# Editing a minibinder against a Bacteroidota metal-binding protein

The starting design is an 89-residue minibinder that lays two helices against a helical patch of its target, a metal-binding protein from Bacteroidota. All structures and binding outcomes here are computed, and none is measured.

Target sequence: MDDKDLYSDHDISIMKNAADSLNRNNDRIQEIIEFAKISNIKIIGIAHCTTFTKQANQLRTFLELAGFTVEQVNCKIGKVPFSDLVPNYKGISCNPAGQAHYLEEKNTELNIMMGLCLGHDLIFNAKSKAPVTPLIVKDRKLNHHSIEKLDSSDS

Starting design: NRRKRERIIYLIRLVGLIGKYVEQGKDEERIKQLLEVATDEIKKFRKVDPEVLKKVKKRLKEIVKKVEKSSKEVREAGKEALKELSKLN

Computed backbone of the complex, before any changes:
Amino acid sequence: MDDKDLYSDHDISIMKNAADSLNRNNDRIQEIIEFAKISNIKIIGIAHCTTFTKQANQLRTFLELAGFTVEQVNCKIGKVPFSDLVPNYKGISCNPAGQAHYLEEKNTELNIMMGLCLGHDLIFNAKSKAPVTPLIVKDRKLNHHSIEKLDSSDS
Amino acid sequence: NRRKRERIIYLIRLVGLIGKYVEQGKDEERIKQLLEVATDEIKKFRKVDPEVLKKVKKRLKEIVKKVEKSSKEVREAGKEALKELSKLN
């Protein structure tokens, strides 16, 4: 089996569109915008933690100004009691499966994941119908710049 | 200067987007969010071309007037954006 046989036609179209959208002068948000345009994506989803509501609002604005329809959902959708999921746990649970379901119902074609907690990101990624790309990885200790731990270890 | 021009163009387009939502009568929650984005964006400026500032301020005043019958949260968000804009220059 050659490595090329690992790729479906869909995978190859993603590889082509990613290559065609590359511009080293663009930040990540602009890269996503150009990729989505070349891929003829019209509807983009944003699944985010409530901690990032302001950032998600700004991302949605960038995407809307670029011409996309945007569907946005925070992690507390459905206000699911934690005890519904795990007996005797308290409070309102994050609901990554609900976020994935919401965006599927809205027919999003690309979902951007913004800072879901560890584990919740795993569930969202596994359940999302549309392809998922992360924008922010939550790391409260490092202000979401986990690379700083890896870069600063030389001291 | 390219980055400063890009930021001012973004602000102009953002205010235009808010106007579009207000004219359509869409989603008051989204209008509030957009006004909050505008406030945060305005805070990033120190100096703005006076002619551009005058035009943006006029458009934002029109938006604030149009949302006078909207929810308290929308009205307050609009007033906050205009307050921040008025601090420039």

On binder helix 1, Tyr10 rests against target Thr61, Phe62 and Leu65. Binder Arg13 and Leu17 also touch Leu65, with Arg13 hydrogen-bonding to its backbone. Binder Tyr21 lies against target Glu64 and hydrogen-bonds to it.

On binder helix 2, Arg30 forms a salt bridge with target Glu64 and a hydrogen bond to Thr61, while lying alongside the target's like-charged Arg60. Binder Gln33 meets target Asn57, binder Leu34 meets target Thr61, and binder Val37 sits against target Asn57 and Gln58.

Each design makes one edit to the baseline, the best binder so far, and is compared with it.

## 1. R30Q

Introduced into this binder, R30Q is a predicted setback for binding. Binder Arg30 links target Glu64 and Thr61, whereas the glutamine design has no reliable placement on the target. Glutamine is shorter and uncharged, so losing the salt bridge probably costs more than is gained by easing repulsion from target Arg60. The starting design remains the baseline.

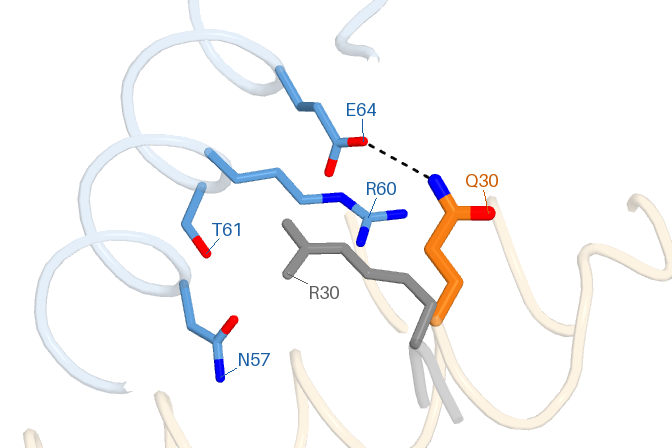
R30Q is shown with the old side chain in gray, the new one in orange, and target Asn57, Arg60, Thr61 and Glu64 in blue. Throughout, dashed lines are the polar contacts of just the one model drawn; the discussion ignores those that don't recur across predictions.

## 2. L17D

With L17D, the modelled association with the target seems to deteriorate. Binder Leu17 makes a hydrophobic contact with target Leu65, and with aspartate the binding mode becomes uncertain. A carboxylate is likely a poor neighbor for that leucine, and may also be repelled by target Glu64. Leu17 stays.

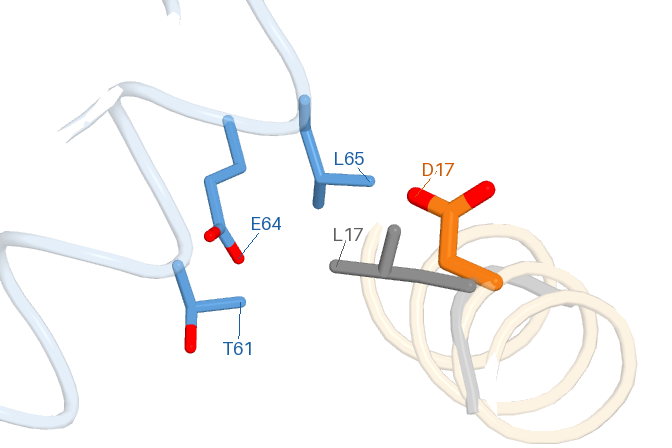
L17D is laid onto the earlier design's pose, beside target Thr61, Glu64 and Leu65.

## 3. R30I

On the prediction, R30I is a loser for binding the target. Isoleucine cannot reproduce the arginine's bonds to target Glu64 and Thr61, and no dependable complex emerges. Since a polar and a hydrophobic replacement both fall short, the position appears to need arginine's reach, its charge, or both. The edit is dropped.

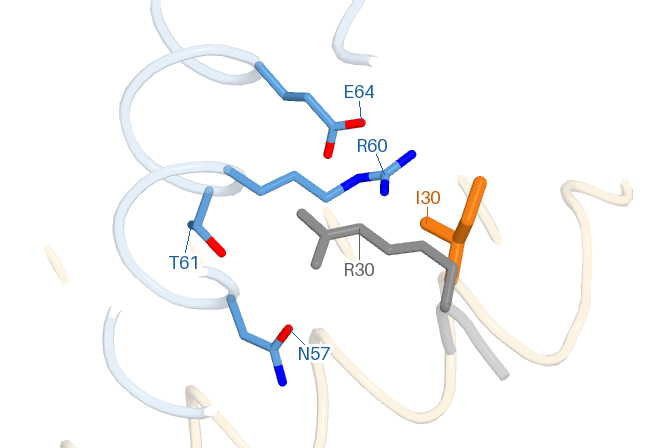
R30I is shown with target Asn57, Arg60, Thr61 and Glu64.

## 4. Y10M

Y10M is expected to make the binder bind about as well as before. Binder Tyr10 spans target Thr61, Phe62 and Leu65, while methionine reaches only Leu65. Elsewhere, binder Arg13 loses both its hydrogen bond and its packing with Leu65, and binder Val37 loses target Asn57. The contacts do not explain why this thinner interface fares as well. The baseline is unchanged.

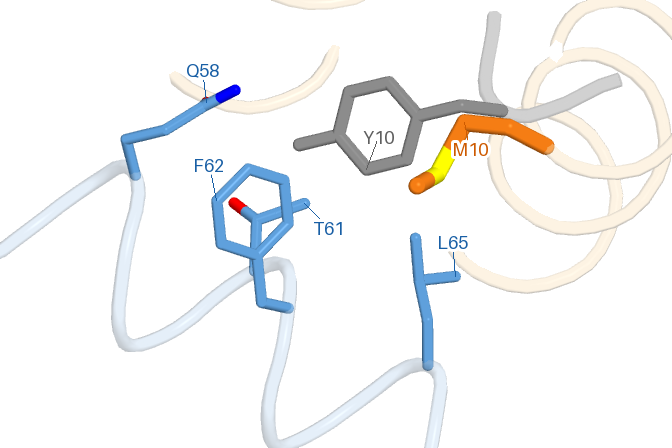
Y10M is shown with target Gln58, Thr61, Phe62 and Leu65.

## 5. L34M

The model says L34M leaves the strength of the interface roughly intact. Binder Leu34 touches target Thr61, while methionine finds no lasting partner on the target. This suggests that the contact contributes little here, and that a flexible hydrophobic side chain of similar size can be accommodated. The edit is not carried forward.

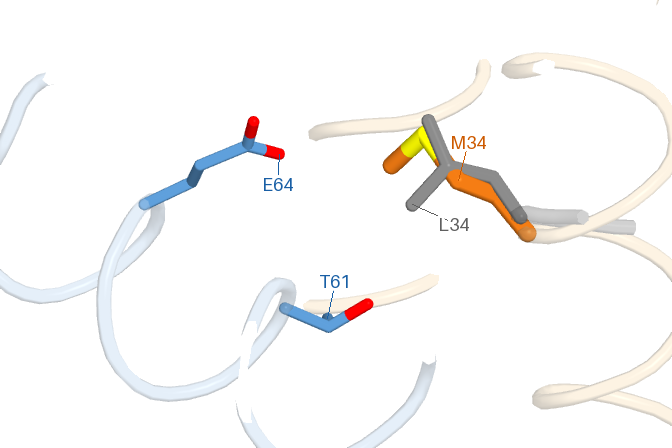
L34M is shown with target Thr61 and Glu64.

## 6. L14T

Introduced into this binder, L14T is a large predicted improvement for binding. Binder Leu14 only grazes target Thr61 and Leu65, whereas threonine settles against Thr61. The smaller side chain makes the firmer contact, perhaps because it lets helix 1 seat more snugly on the target helix. This design becomes the baseline.

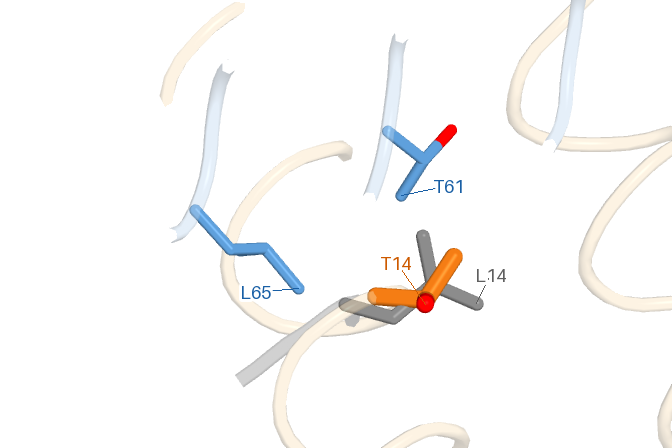
L14T is shown with target Thr61 and Leu65.

## 7. V37S

With V37S, the computed association seems to weaken. Binder Val37 lies against target Asn57 and Gln58, but serine only brushes Gln58. Target Arg60 gains a hydrogen bond from binder Tyr21 and a salt bridge with binder Asp27, yet these apparently fail to make up for valine's packing. Polar contacts compete with water, so adding them need not help. Val37 stays.

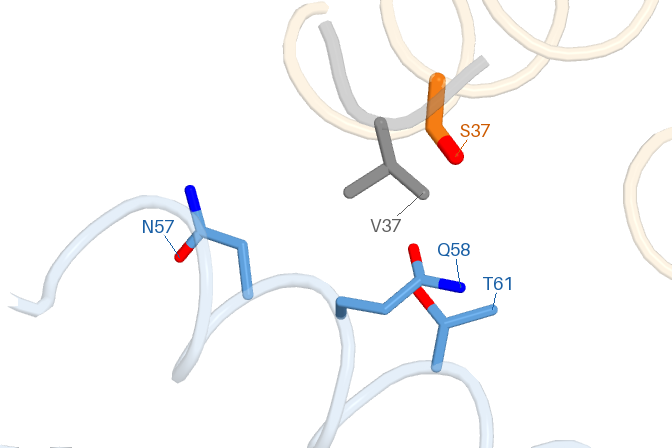
V37S is shown with target Asn57, Gln58 and Thr61.

## 8. L34F

L34F is a heavy loser for predicted binding. Leucine fits against target Thr61, but the phenylalanine design cannot be placed with confidence. Methionine is tolerated here in the starting design even without that contact, so the likelier problem is a rigid, bulky ring crowding the interface. The edit is dropped.

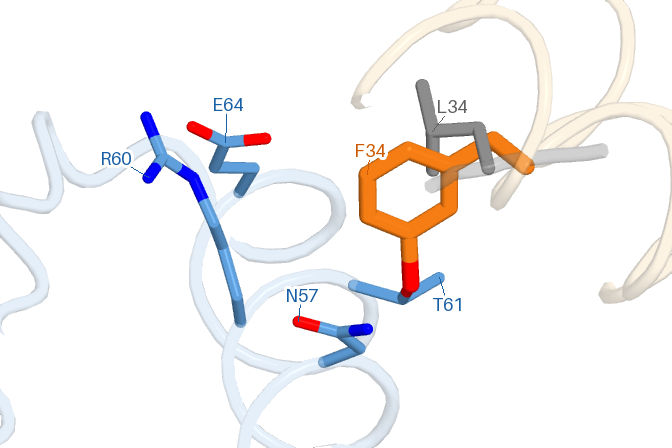
L34F is shown with target Asn57, Arg60, Thr61 and Glu64.

## 9. L17N

L17N is predicted to make the binder bind the target far worse. The baseline holds binder Leu17 against target Leu65, while the asparagine design has no well-defined binding mode. Asparagine is neutral, so charge alone is unlikely to explain the aspartate result. Both edits probably suffer from putting a polar group into a hydrophobic contact. Leu17 is kept.

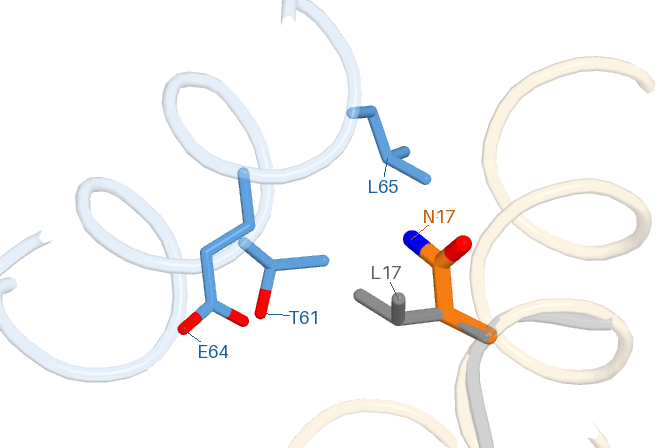
L17N is laid onto the earlier design's pose, beside target Thr61, Glu64 and Leu65.

## 10. R13E

The model says R13E leaves the interface about as strong as it is in the baseline. Glutamate gives up arginine's hydrogen bond to the backbone of target Leu65 but still leans on that residue, plausibly through its methylene groups. Neither the bond nor the positive charge seems essential. With no clear gain, the baseline keeps Arg13.

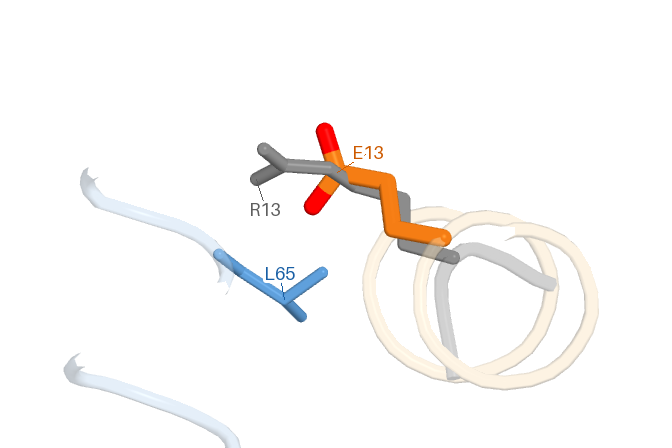
R13E is shown with target Leu65.

## 11. L17F

Introduced into this binder, L17F is a large predicted setback. Leucine's contact with target Leu65 gives way to an uncertain complex, even though phenylalanine is also hydrophobic. Together with the aspartate and asparagine designs, this suggests that binder position 17 selects for size and shape as well as nonpolar character. The edit is dropped.

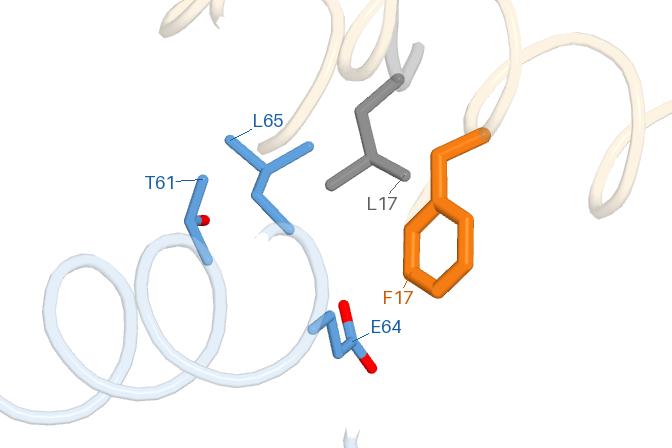
L17F is shown with target Thr61, Glu64 and Leu65.

## 12. I42L

With I42L, the modelled association seems to hold. Binder position 42 lies on helix 2, and neither isoleucine nor leucine keeps up contact with the target. Exchanging these isomers presumably disturbs little in the binder itself. The baseline keeps Ile42.

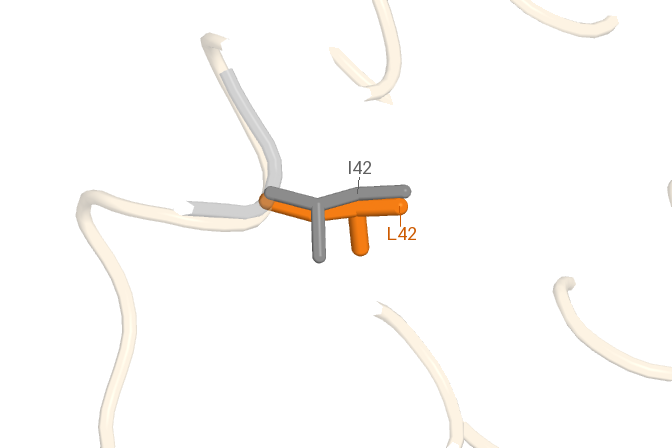
I42L is shown with no target residue close enough to be drawn.

## 13. R13F

R13F comes out of the prediction as a loser for binding, by a wide margin. Binder Arg13 touches target Leu65 and bonds to its backbone, while phenylalanine yields no trustworthy arrangement. Glutamate loses the same bond without evident cost, so the ring's bulk or the loss of a flexible, water-friendly side chain is the more plausible cause. Arg13 stays.

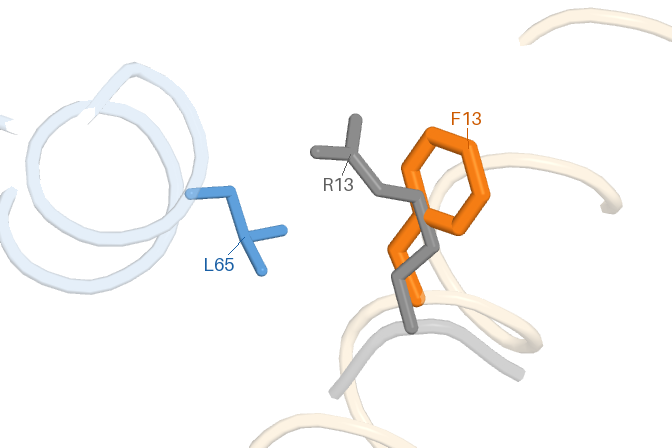
R13F is shown with target Leu65.

## 14. Y10F

Y10F is expected to make the binder bind the target better. Phenylalanine covers target Thr61, Phe62 and Leu65 just as tyrosine does, so the contacts alone do not explain the gain. One reading is that it sheds a hydroxyl that is costly to bury while keeping the ring, whereas methionine sheds both and breaks even. The baseline now carries L14T and Y10F.

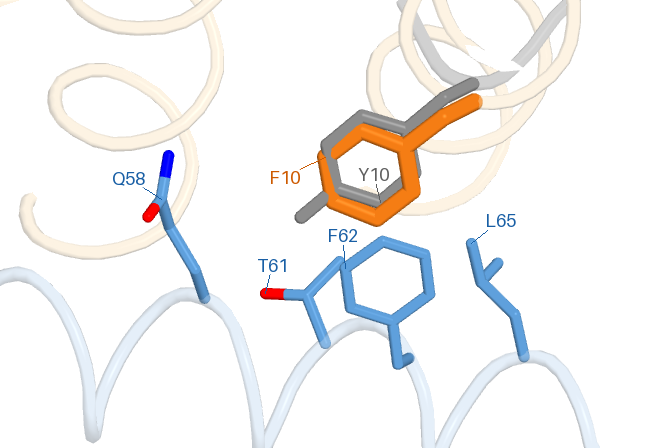
Y10F is shown with target Gln58, Thr61, Phe62 and Leu65.

## 15. R13E

The model says R13E, now alongside binder Phe10, leaves binding about the same. Glutamate again stays against target Leu65 without the backbone hydrogen bond. The tolerance for reversed charge therefore holds with either aromatic residue at binder position 10. The edit is not carried forward.

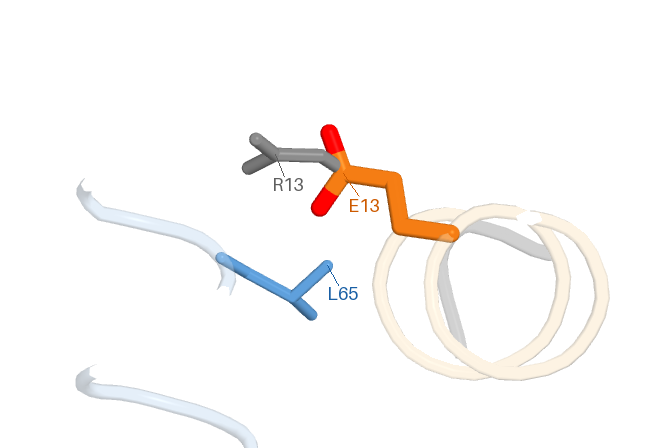
R13E is shown next to target Leu65.

## 16. F45L

Introduced into this binder, F45L is a setback for computed binding. Binder Phe45 sits in a loop, and neither it nor leucine has a persistent contact with the target, so the contacts offer no explanation. The ring may help support the binder's own fold. Phe45 stays.

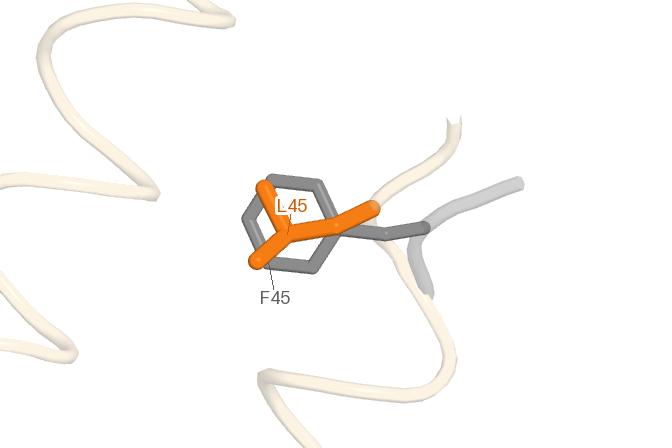
F45L is shown with no target residue near enough to appear.

## 17. L35F

With L35F, the predicted association seems to improve. Binder position 35 is on helix 2 beside Leu34, but does not steadily engage the target before or after the edit. Any benefit is presumably indirect, perhaps through packing within the binder that steadies the helix. L35F joins L14T and Y10F in the baseline.

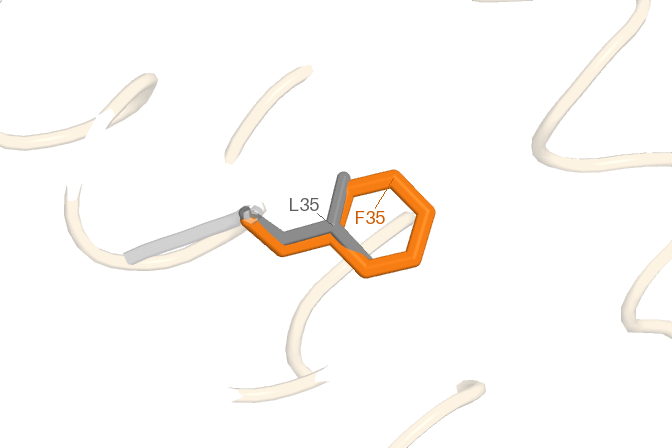
L35F is shown with no target residue close enough to be drawn.

## 18. D27P

On the prediction, D27P is a winner for binding the target. Binder position 27 lies in the loop between helices 1 and 2, and neither the baseline's aspartate nor the proline holds a contact with the target. The contacts leave the gain unexplained, though proline restricts the backbone and may help hold the helices in their binding arrangement. The edit is kept.

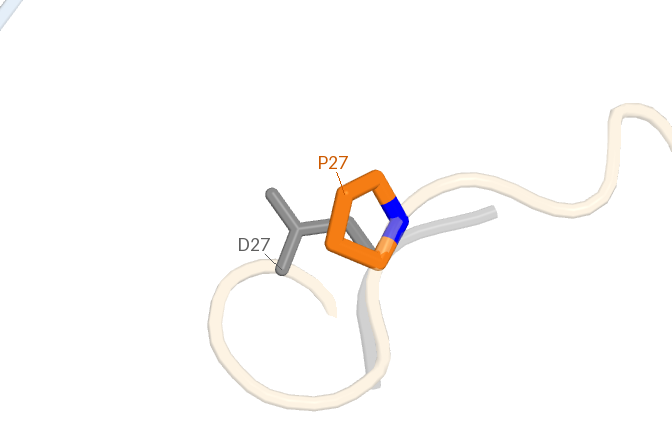
D27P is shown with no target residue near enough to appear.

## The final design

The best design overall carries Y10F, L14T, D27P and L35F. It is predicted to bind far better than the starting design, and its interface is modelled with confidence. The starting contacts are all retained, and binder Thr14 and Val37 now also rest against target Thr61.

Final design: NRRKRERIIFLIRTVGLIGKYVEQGKPEERIKQLFEVATDEIKKFRKVDPEVLKKVKKRLKEIVKKVEKSSKEVREAGKEALKELSKLN

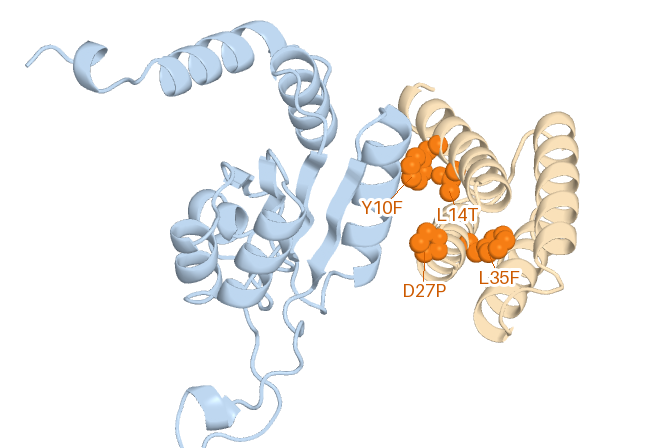
The whole final complex is shown with the target in pale blue, the binder in pale orange, and the side chains that differ from the start as orange spheres.

## What this target wants from a binder

The predictions favor closely fitted, mostly nonpolar cover over target Thr61, Phe62 and Leu65. On binder helix 1, that means phenylalanine at position 10, a compact threonine at 14 and leucine at 17, where both polar and aromatic replacements fare poorly. Binder position 13 accepts a flexible side chain of either charge, arginine or glutamate.

On binder helix 2, they favor arginine at 30 to reach target Glu64 and Thr61, leucine or methionine at 34, and valine at 37 against target Asn57 and Gln58. Binder Tyr21 and Gln33 complete the interface at target Glu64 and Asn57, though no edit tests them. Away from the contact surface, the predictions prefer binder Pro27, Phe35 and Phe45, possibly for their effect on the fold.

The changes to avoid, on these predictions, are phenylalanine at binder positions 13, 17 and 34, small polar side chains at 17 and 37, and shorter, uncharged replacements for Arg30. At this site, a side chain that fits appears to be worth more than added bulk or extra polar contacts.